Minibinder design against a BON domain-containing protein from Halomonadaceae

Target sequence: MLKSYFSLALLGLVLATSGCASFSGSSQPNSGVRTESAAAQDSTIRSTIFQTLGSRDARFNDAHVNVDAWNGYVLLSGQVPSQELKDKAEQIARNTANVRKVHNALSVAANTSTTQRLRDSWLTTRITTNFVTSNTIDSDRVNVVTENNVVYLMGILHDYEVQNVVNTAAQVGGVQKVVKVFEYTQ

Starting binder sequence: DDFDLDSLSEEERRELMEEFEEFNRRALARLRRRRRRRRRRRSPRSADDQREIDREFERFLRQFFRRR

The two are predicted to dock like this:
């Protein structure tokens, strides 16, 4: 019984993956956990799309547009004043380097209030807390975005994991709907 | 405690949102560190973690409204 403590000390250093050979194997993603290089690329995708929206059309400066990226999948959420801007935002995202897929969840509506944005941010924190503390969910594989009480779950999951993740999110008070923005592991 | 978010000016709401984002970042980082330690120790206390975050959030709001 006392020996079970020894086997787990070694997991902290997966960061030293060697360079080009590891990335040449990128055709076989098998863990679903987002790598540091994918996270850096996602950050570049988000900032590029956000800057391009504002530079391409000033009407985006008055809209509420969230851009989230996870393993090259892009989620657009929030509000724009017209279908034209909704379509333009999607086109900008699709044309951005290293974007694999775009999920356009923008609403043609008035912007949400700052109070609603605070509620959404608190919902995200409560849902993420349940994922982080769960014995059955790997929170490193799921990204949580909340907009106007709608929860978007992004990630790379096996089919058998999806219902548990969705149910865990839906149990949090204030969640109106859960939308699956998943890439499934092959 | 009830916190009247609608009484805040737009500038105060922006400040609250910025501070709340930092609060969330710190809170989640602590939970992730505790999860890694618990896996080694096998001491699951998820309900306690949720209650602690709720108390920290209430304290954060109380401090914000006291300063306005």
């Amino acid at each position: 019984m006392l020996k079970s403590y020894f086997s787990l000390a070694l997991l902290g250093l997966v960061l030293a993956t060697s360079g080009c050979a590891s990335f040449s194997g990128s055709s076989q993603p098998n863990s679903g956990v987002r790598t540091e290089s994918a996270a850096a690329q996602d950050s570049t995708i988000r900032s590029t799309i956000f800057q391009t929206l504002g530079s391409r059309d000033a009407r985006f400066n008055d809209a509420h547009v969230n851009v989230d990226a996870w393993n090259g999948y892009v989620l657009l959420s929030g509000q724009v004043p017209s279908q034209e801007l909704k379509d333009k935002a999607e086109q900008i995202a699709r044309n951005t380097a290293n974007v694999r897929k775009v999920h356009n969840a923008l609403s043609v509506a008035a912007n949400t209030s700052t109070t609603q944005r605070l509620r959404d941010s608190w919902l995200t924190t409560r849902i993420t807390t349940n994922f982080v503390t769960s014995n059955t969910i790997d929170s490193d594989r799921v990204n949580v975005v909340t907009e106007n009480n709608v929860v978007y779950l992004m990630g790379i999951l096996h089919d058998y994991e999806v219902q548990n993740v969705v149910n865990t999110a839906a149990q949090v008070g204030g969640v109106q709907k859960v939308v699956k923005v998943f890439e499934y592991t092959q | 405690d009830d916190f009247d978010l609608d009484s805040l000016s737009e500038e105060e709401r922006r400040e609250l949102m910025e501070e709340f984002e930092e609060f969330n970042r710190r809170a989640l980082a602590r939970l992730r560190r505790r999860r890694r330690r618990r896996r080694r120790r096998r001491s699951p206390r998820s309900a306690d973690d949720q209650r602690e975050i709720d108390r920290e959030f209430e304290r954060f709001l109380r401090q914000f409204f006291r300063r306005r």

All structures and outcomes here come from computed predictions of the interface, and no affinity was measured.

1. The first mutant carried R13→Q in the binder's first helix and I53→Y in its second. R13 had rested against target T114, and I53 against target W122. In silico, the mutant matched the starting binder, which remained the working design. In a shifted pose, Q13 hydrogen-bonded to T114, and Y53 spanned target W122, T125 and R126. A larger ring seemed to fit, but the added contacts brought no net benefit.

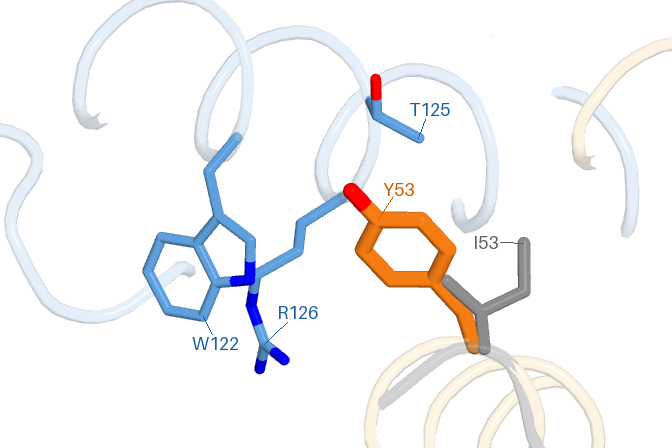
I53→Y beside target W122, T125 and R126, with the old binder laid onto the new pose, the old side chain gray, the new one orange and target residues blue. The close-ups each come from a single predicted structure, whose polar contacts are dashed; some don't hold up in repeat predictions, and the text doesn't count them.

2. N24→L was paired with I53→S. Binder N24, in the first helix, had hydrogen-bonded to target S121 and T125, while I53 lay against W122. This mutant underperformed in silico and could not be placed reliably on the target. Leucine's side chain cannot form hydrogen bonds, and serine offers a tryptophan little nonpolar surface, so either mutation could have been responsible.

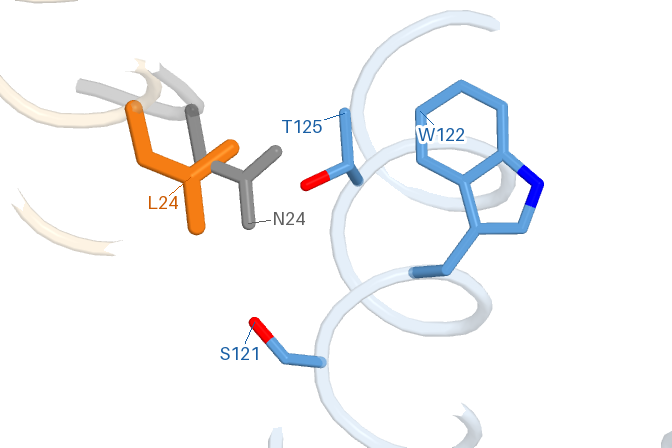
N24→L near target S121, W122 and T125, with the mutant laid onto the earlier design's pose.

3. Next came F20→V, Q50→H and D54→V. The ring of binder F20 had covered target L118, S121 and W122. On the second helix, Q50 had grazed target R126, T129 and N130, and D54 had grazed W122 and R126. The result was a predicted loss, with no trustworthy binding pose. Removing the well-engaged ring was a plausible cause, although the mutations were not separated.

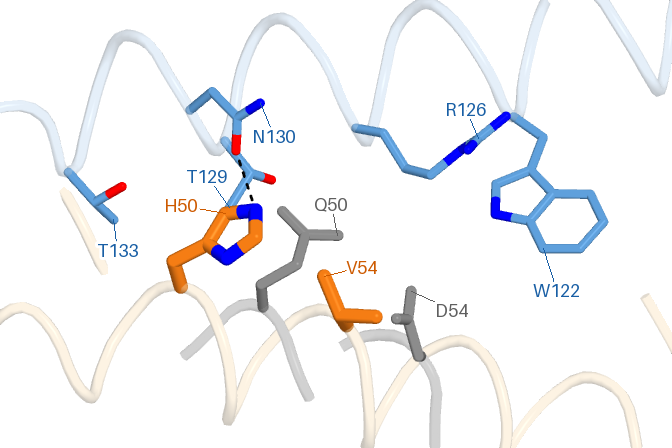
Q50→H and D54→V with target W122, R126, T129, N130 and T133.

4. This mutant combined D6→Y, L31→E and D54→Y. Binder D6, in the opening loop, had brushed target T115, L31 in the first helix had leaned on T129, and D54 had lightly touched W122 and R126. It underperformed in silico, and its position on the target was uncertain. A charge in place of leucine may have been costly to bury, or the loss of two acidic residues may have mattered near the target's arginines.

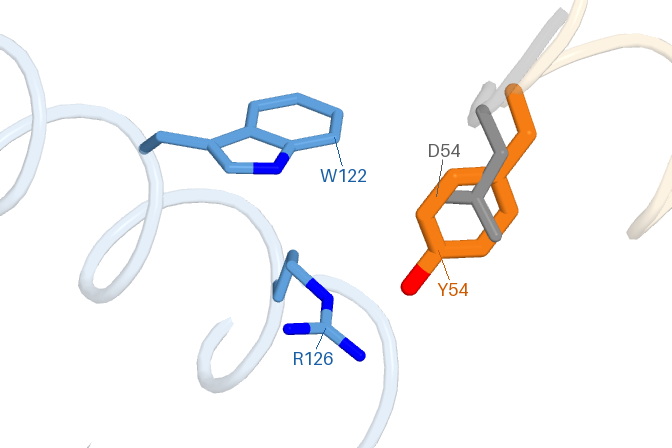
D54→Y near target W122 and R126, with the mutant laid onto the earlier design's pose.

5. L31→H alone altered the binder leucine lying against target T129. The prediction was essentially unchanged, and the mutation was not kept. H31 only skimmed target V132 as the binder repositioned. Binder D6 gained a salt bridge to target R119, while N24 lost its hydrogen bond to S121. Such trades may have cancelled out.

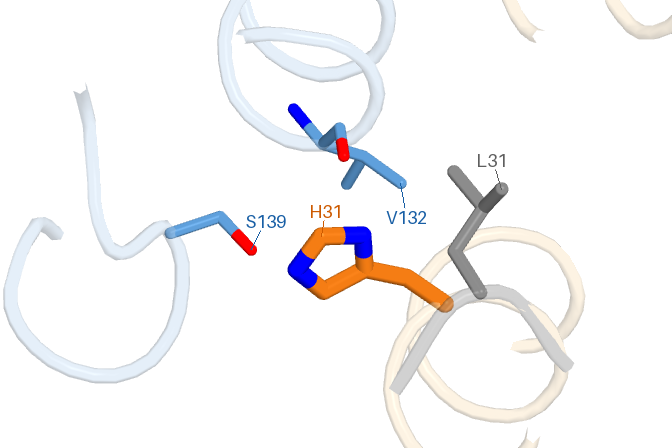
L31→H with target V132 and S139, the old binder laid onto the new pose.

6. Q50→L replaced the second-helix glutamine that had made only glancing contact with target R126, T129 and N130. The mutant outperformed the starting binder in silico and became the working design. L50 settled against R126 and T129. An arginine's stem and a threonine's methyl group both offer nonpolar surface, which probably suited leucine better than a polar amide.

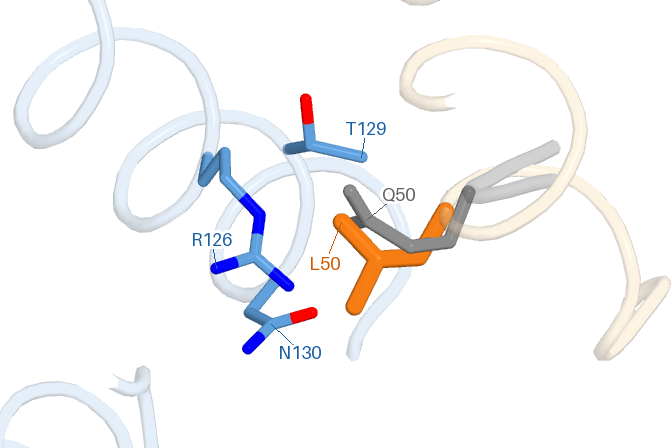
Q50→L with target R126, T129 and N130.

7. L5→Y, R13→E and F20→K were introduced together. Binder L5, in the opening loop, had contacted target T115 and L118, R13 had met T114, and F20 had covered L118, S121 and W122. A predicted loss followed. Y5 kept the leucine's partners and E13 hydrogen-bonded to T114. K20 hydrogen-bonded to target S121 and T125 but no longer reached L118. The new polar contacts may have been poor compensation for an aromatic ring between two hydrophobic target residues.

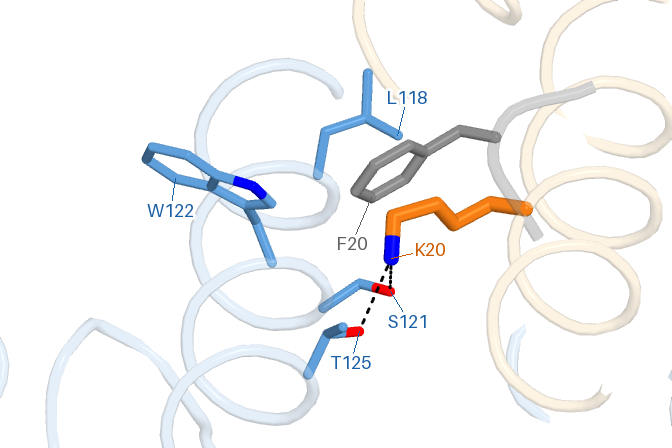
F20→K with target L118, S121, W122 and T125.

8. L31→V and R32→Q changed first-helix neighbors that had rested on target T129 and V132, respectively. The mutant was level with the working design in silico and was set aside. V31 touched both T129 and V132, Q32 only brushed V132, and binder L50 lost contact with T129. Valine apparently preserved enough nonpolar contact in this setting, and the arginine seemed dispensable.

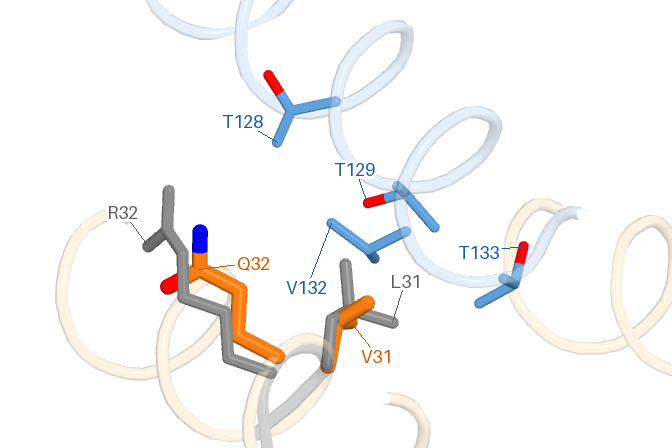
L31→V and R32→Q with target T128, T129, V132 and T133, the old binder laid onto the new pose.

9. R13→Q returned, this time with N24→K. Binder R13 had lain against target T114, and N24 had hydrogen-bonded to S121 and T125. The pair gave a predicted gain, and both entered the working design. Q13 stayed against T114, while K24 hydrogen-bonded to S121 and lay along T125. Lysine's long stem and polar tip may suit this serine and threonine surface. R13→Q had been part of an even result earlier, which hinted at K24 without isolating it.

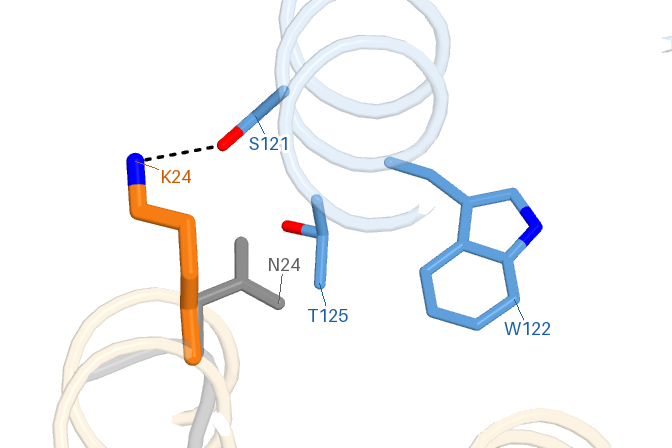
N24→K with target S121, W122 and T125.

10. M17→L and R35→M both fell in the first helix. Binder M17 had contacted target T114, R117 and L118. R35 had touched target V132, hydrogen-bonded to S139 and formed a salt bridge with D140. The mutant outperformed the working design in silico and replaced it. L17 kept the methionine's partners, M35 lay across V132 and T133, and binder L31 now reached those residues too. A fuller nonpolar patch may have outweighed the lost polar bonds, though the less flexible L17 could also have helped.

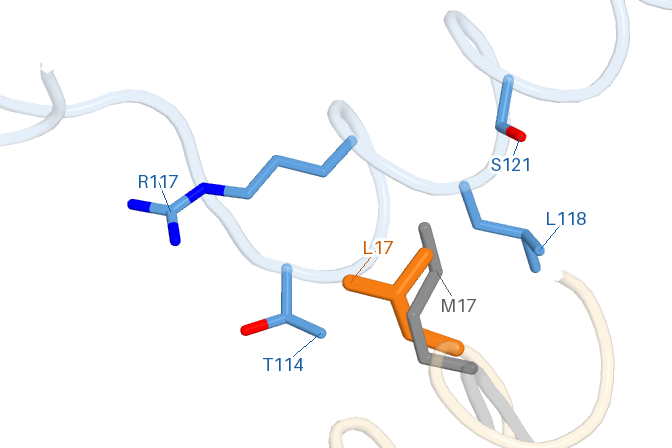
M17→L with target T114, R117, L118 and S121.

11. S43→K changed a loop residue with no lasting target contact, and F57→Y changed a second-helix ring that sat against target W122. There was neither a predicted gain nor a loss, so the working design stood. K43 merely grazed target N135, and Y57 stayed against W122. The added hydroxyl apparently offered little beyond the ring itself.

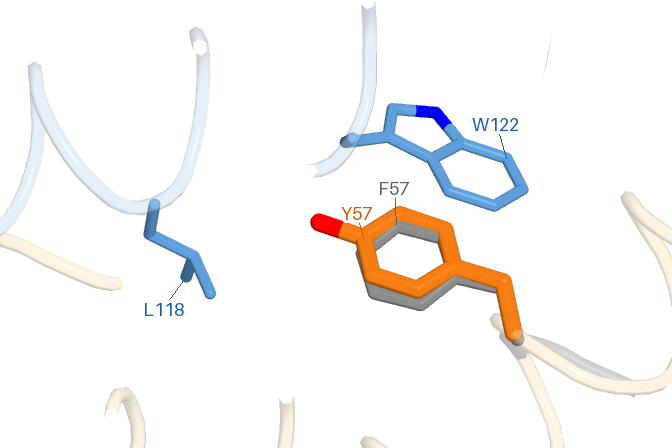
F57→Y with target L118 and W122, the old binder laid onto the new pose.

12. This mutant carried L17→Y, F20→Y and R32→E. Binder L17 had met target T114, R117 and L118, F20 had met L118, S121 and W122, and R32 had met V132. It tied with the working design in silico and was not adopted. Both tyrosines kept their predecessors' partners, and Y20 added hydrogen bonds to S121 and the backbone of W122. E32 made no stable contact, and binder E21 lost its hydrogen bond to S121. Retaining a ring at position 20 probably helped preserve the interface.

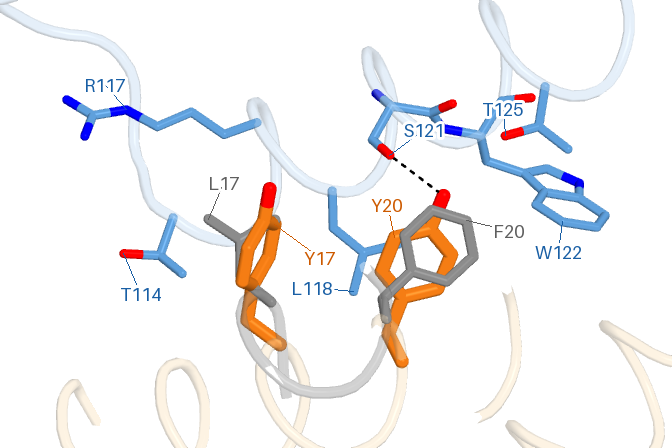
F20→Y and L17→Y with target T114, R117, L118, S121, W122 and T125.

13. F23→W and R38→G in the first helix accompanied D54→E in the second. Binder F23 had just reached target W122, R38 had no persistent partner, and D54 had touched W122 and formed a salt bridge with R126. The outcome was a predicted gain, and all three were carried forward. In an altered pose, W23 rested against W122, E54 touched W122 without the salt bridge, and G38 remained unengaged. Binder I53 lost contact with W122. The larger ring of W23 may have covered the target tryptophan better, but its contribution was not isolated.

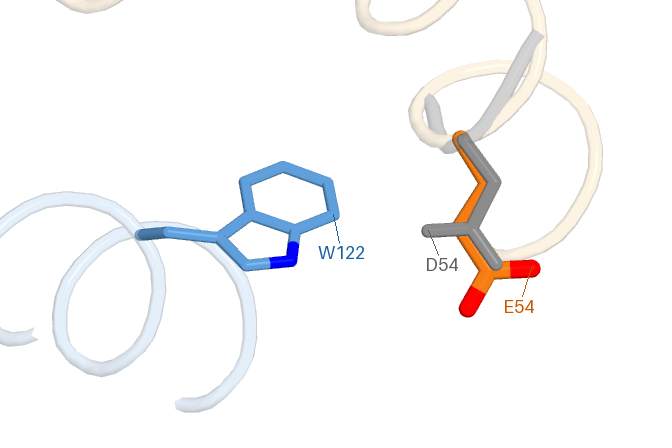
D54→E beside target W122, with the old binder laid onto the new pose.

14. I53→M and F57→M replaced second-helix residues that had contacted target T125 and W122, respectively. The mutant performed about as well as the working design in silico and was not retained. The binder moved, with M53 touching W122 and T125 and M57 touching W122. Nonpolar bulk seemed sufficient here, even without a ring at position 57.

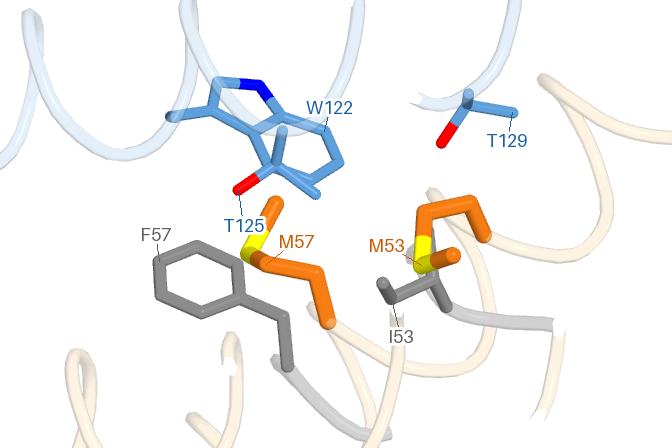
I53→M and F57→M with target W122, T125 and T129.

15. S46→A removed the hydroxyl from a second-helix serine that had brushed target T133. The predicted outcome was a draw, leaving the working design as it was. Despite a change in pose, A46 touched T133 just as lightly, suggesting that this position contributed little.

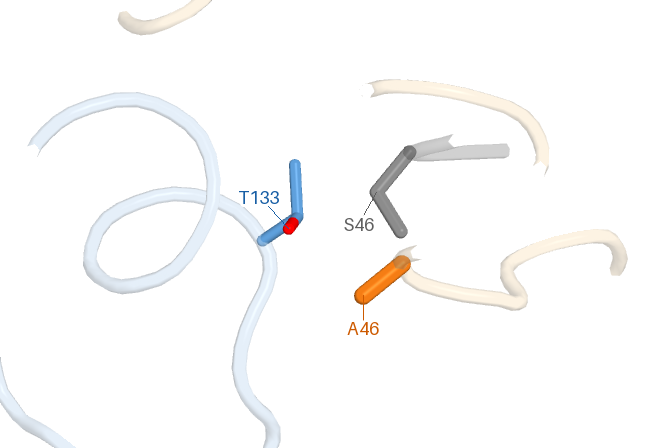
S46→A with target T133.

16. L31→V was combined with I53→A. Binder L31 had by now spanned target T129, V132 and T133, while I53 rested on T125. The predicted loss was large. The pose changed, V31 retained only V132, and A53 scarcely reached W122. Shortening both side chains probably left the interface underfilled. The earlier tolerance of V31 pointed toward A53, but that was in a different background, where L31 had been less engaged.

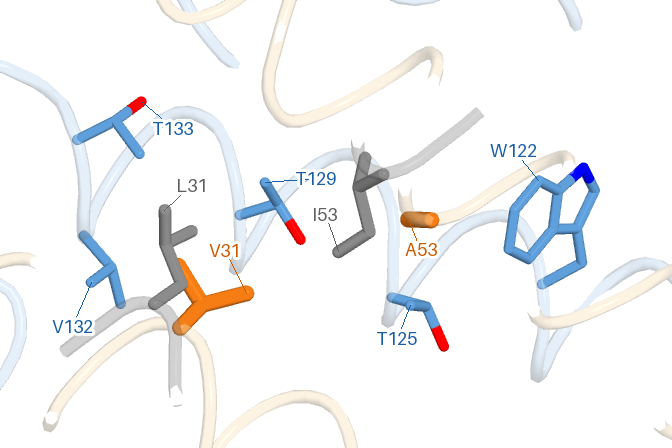
L31→V and I53→A with target W122, T125, T129, V132 and T133.

17. L17→F was paired with I53→Q. Binder L17 had contacted target T114, R117 and L118, and I53 had contacted T125. The mutant underperformed in silico and was dropped. F17 kept the same partners in a displaced pose, while Q53 left T125 and hydrogen-bonded to T129. Since a ring at position 17 had been tolerated before, the polar residue at 53 was the likelier cause.

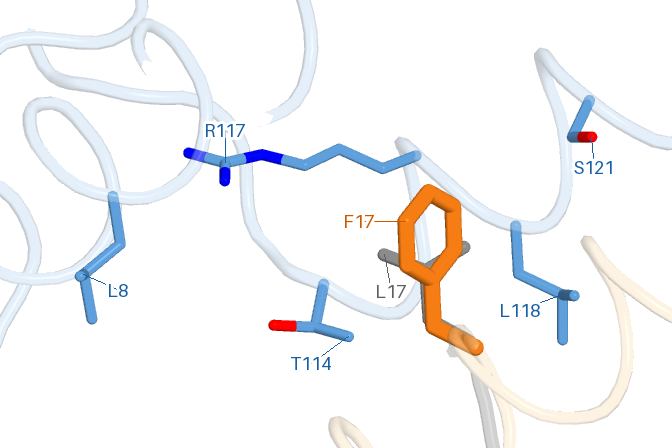
L17→F with target L8, T114, R117, L118 and S121.

The best design overall was mutant 13, which carried R13→Q, M17→L, F23→W, N24→K, R35→M, R38→G, Q50→L and D54→E. It far outperformed the starting binder in silico, and its interface was predicted with confidence.

Final binder sequence: DDFDLDSLSEEEQRELLEEFEEWKRRALARLRRRMRRGRRRRSPRSADDLREIEREFERFLRQFFRRR

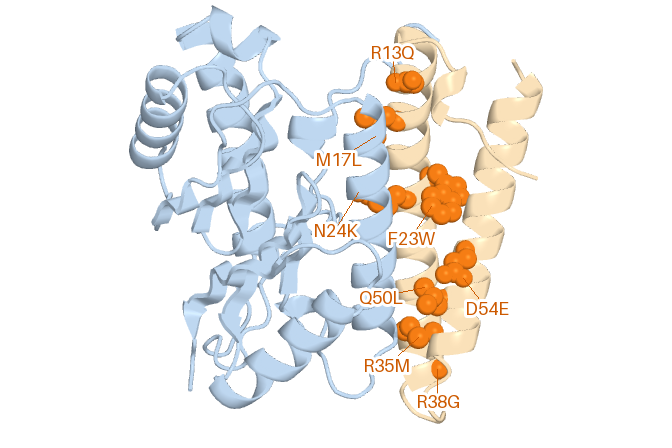
The whole final complex, with the target pale blue, the binder pale orange and side chains that differ from the start as orange spheres.

The predictions favored broad, largely nonpolar coverage of the target's helical surface from T114 to T133. Binder L5, L16, L17 and F20 gathered around target L118, while F20, W23, E54 and F57 surrounded W122. Position 20 appeared to need an aromatic ring, whereas 57 accepted tyrosine or methionine. Leucine at 50, against the stem of target R126, gave the only predicted gain traceable to a single mutation. Position 53 seemed to need a sizeable hydrophobic side chain, such as isoleucine, methionine or tyrosine. L31 and M35 covered target V132 and T133, and polar E21 and K24 supplied hydrogen bonds to S121. Positions 32, 43 and 46 mattered little in the mutants tried.

The predictions argued against valine or lysine at binder position 20, small or polar residues at 53, leucine at 24 and glutamate at 31, though each was tested only alongside other mutations. Extra hydrogen bonds did not reliably bring a predicted gain, and salt bridges could be given up in mutants that improved nonpolar coverage.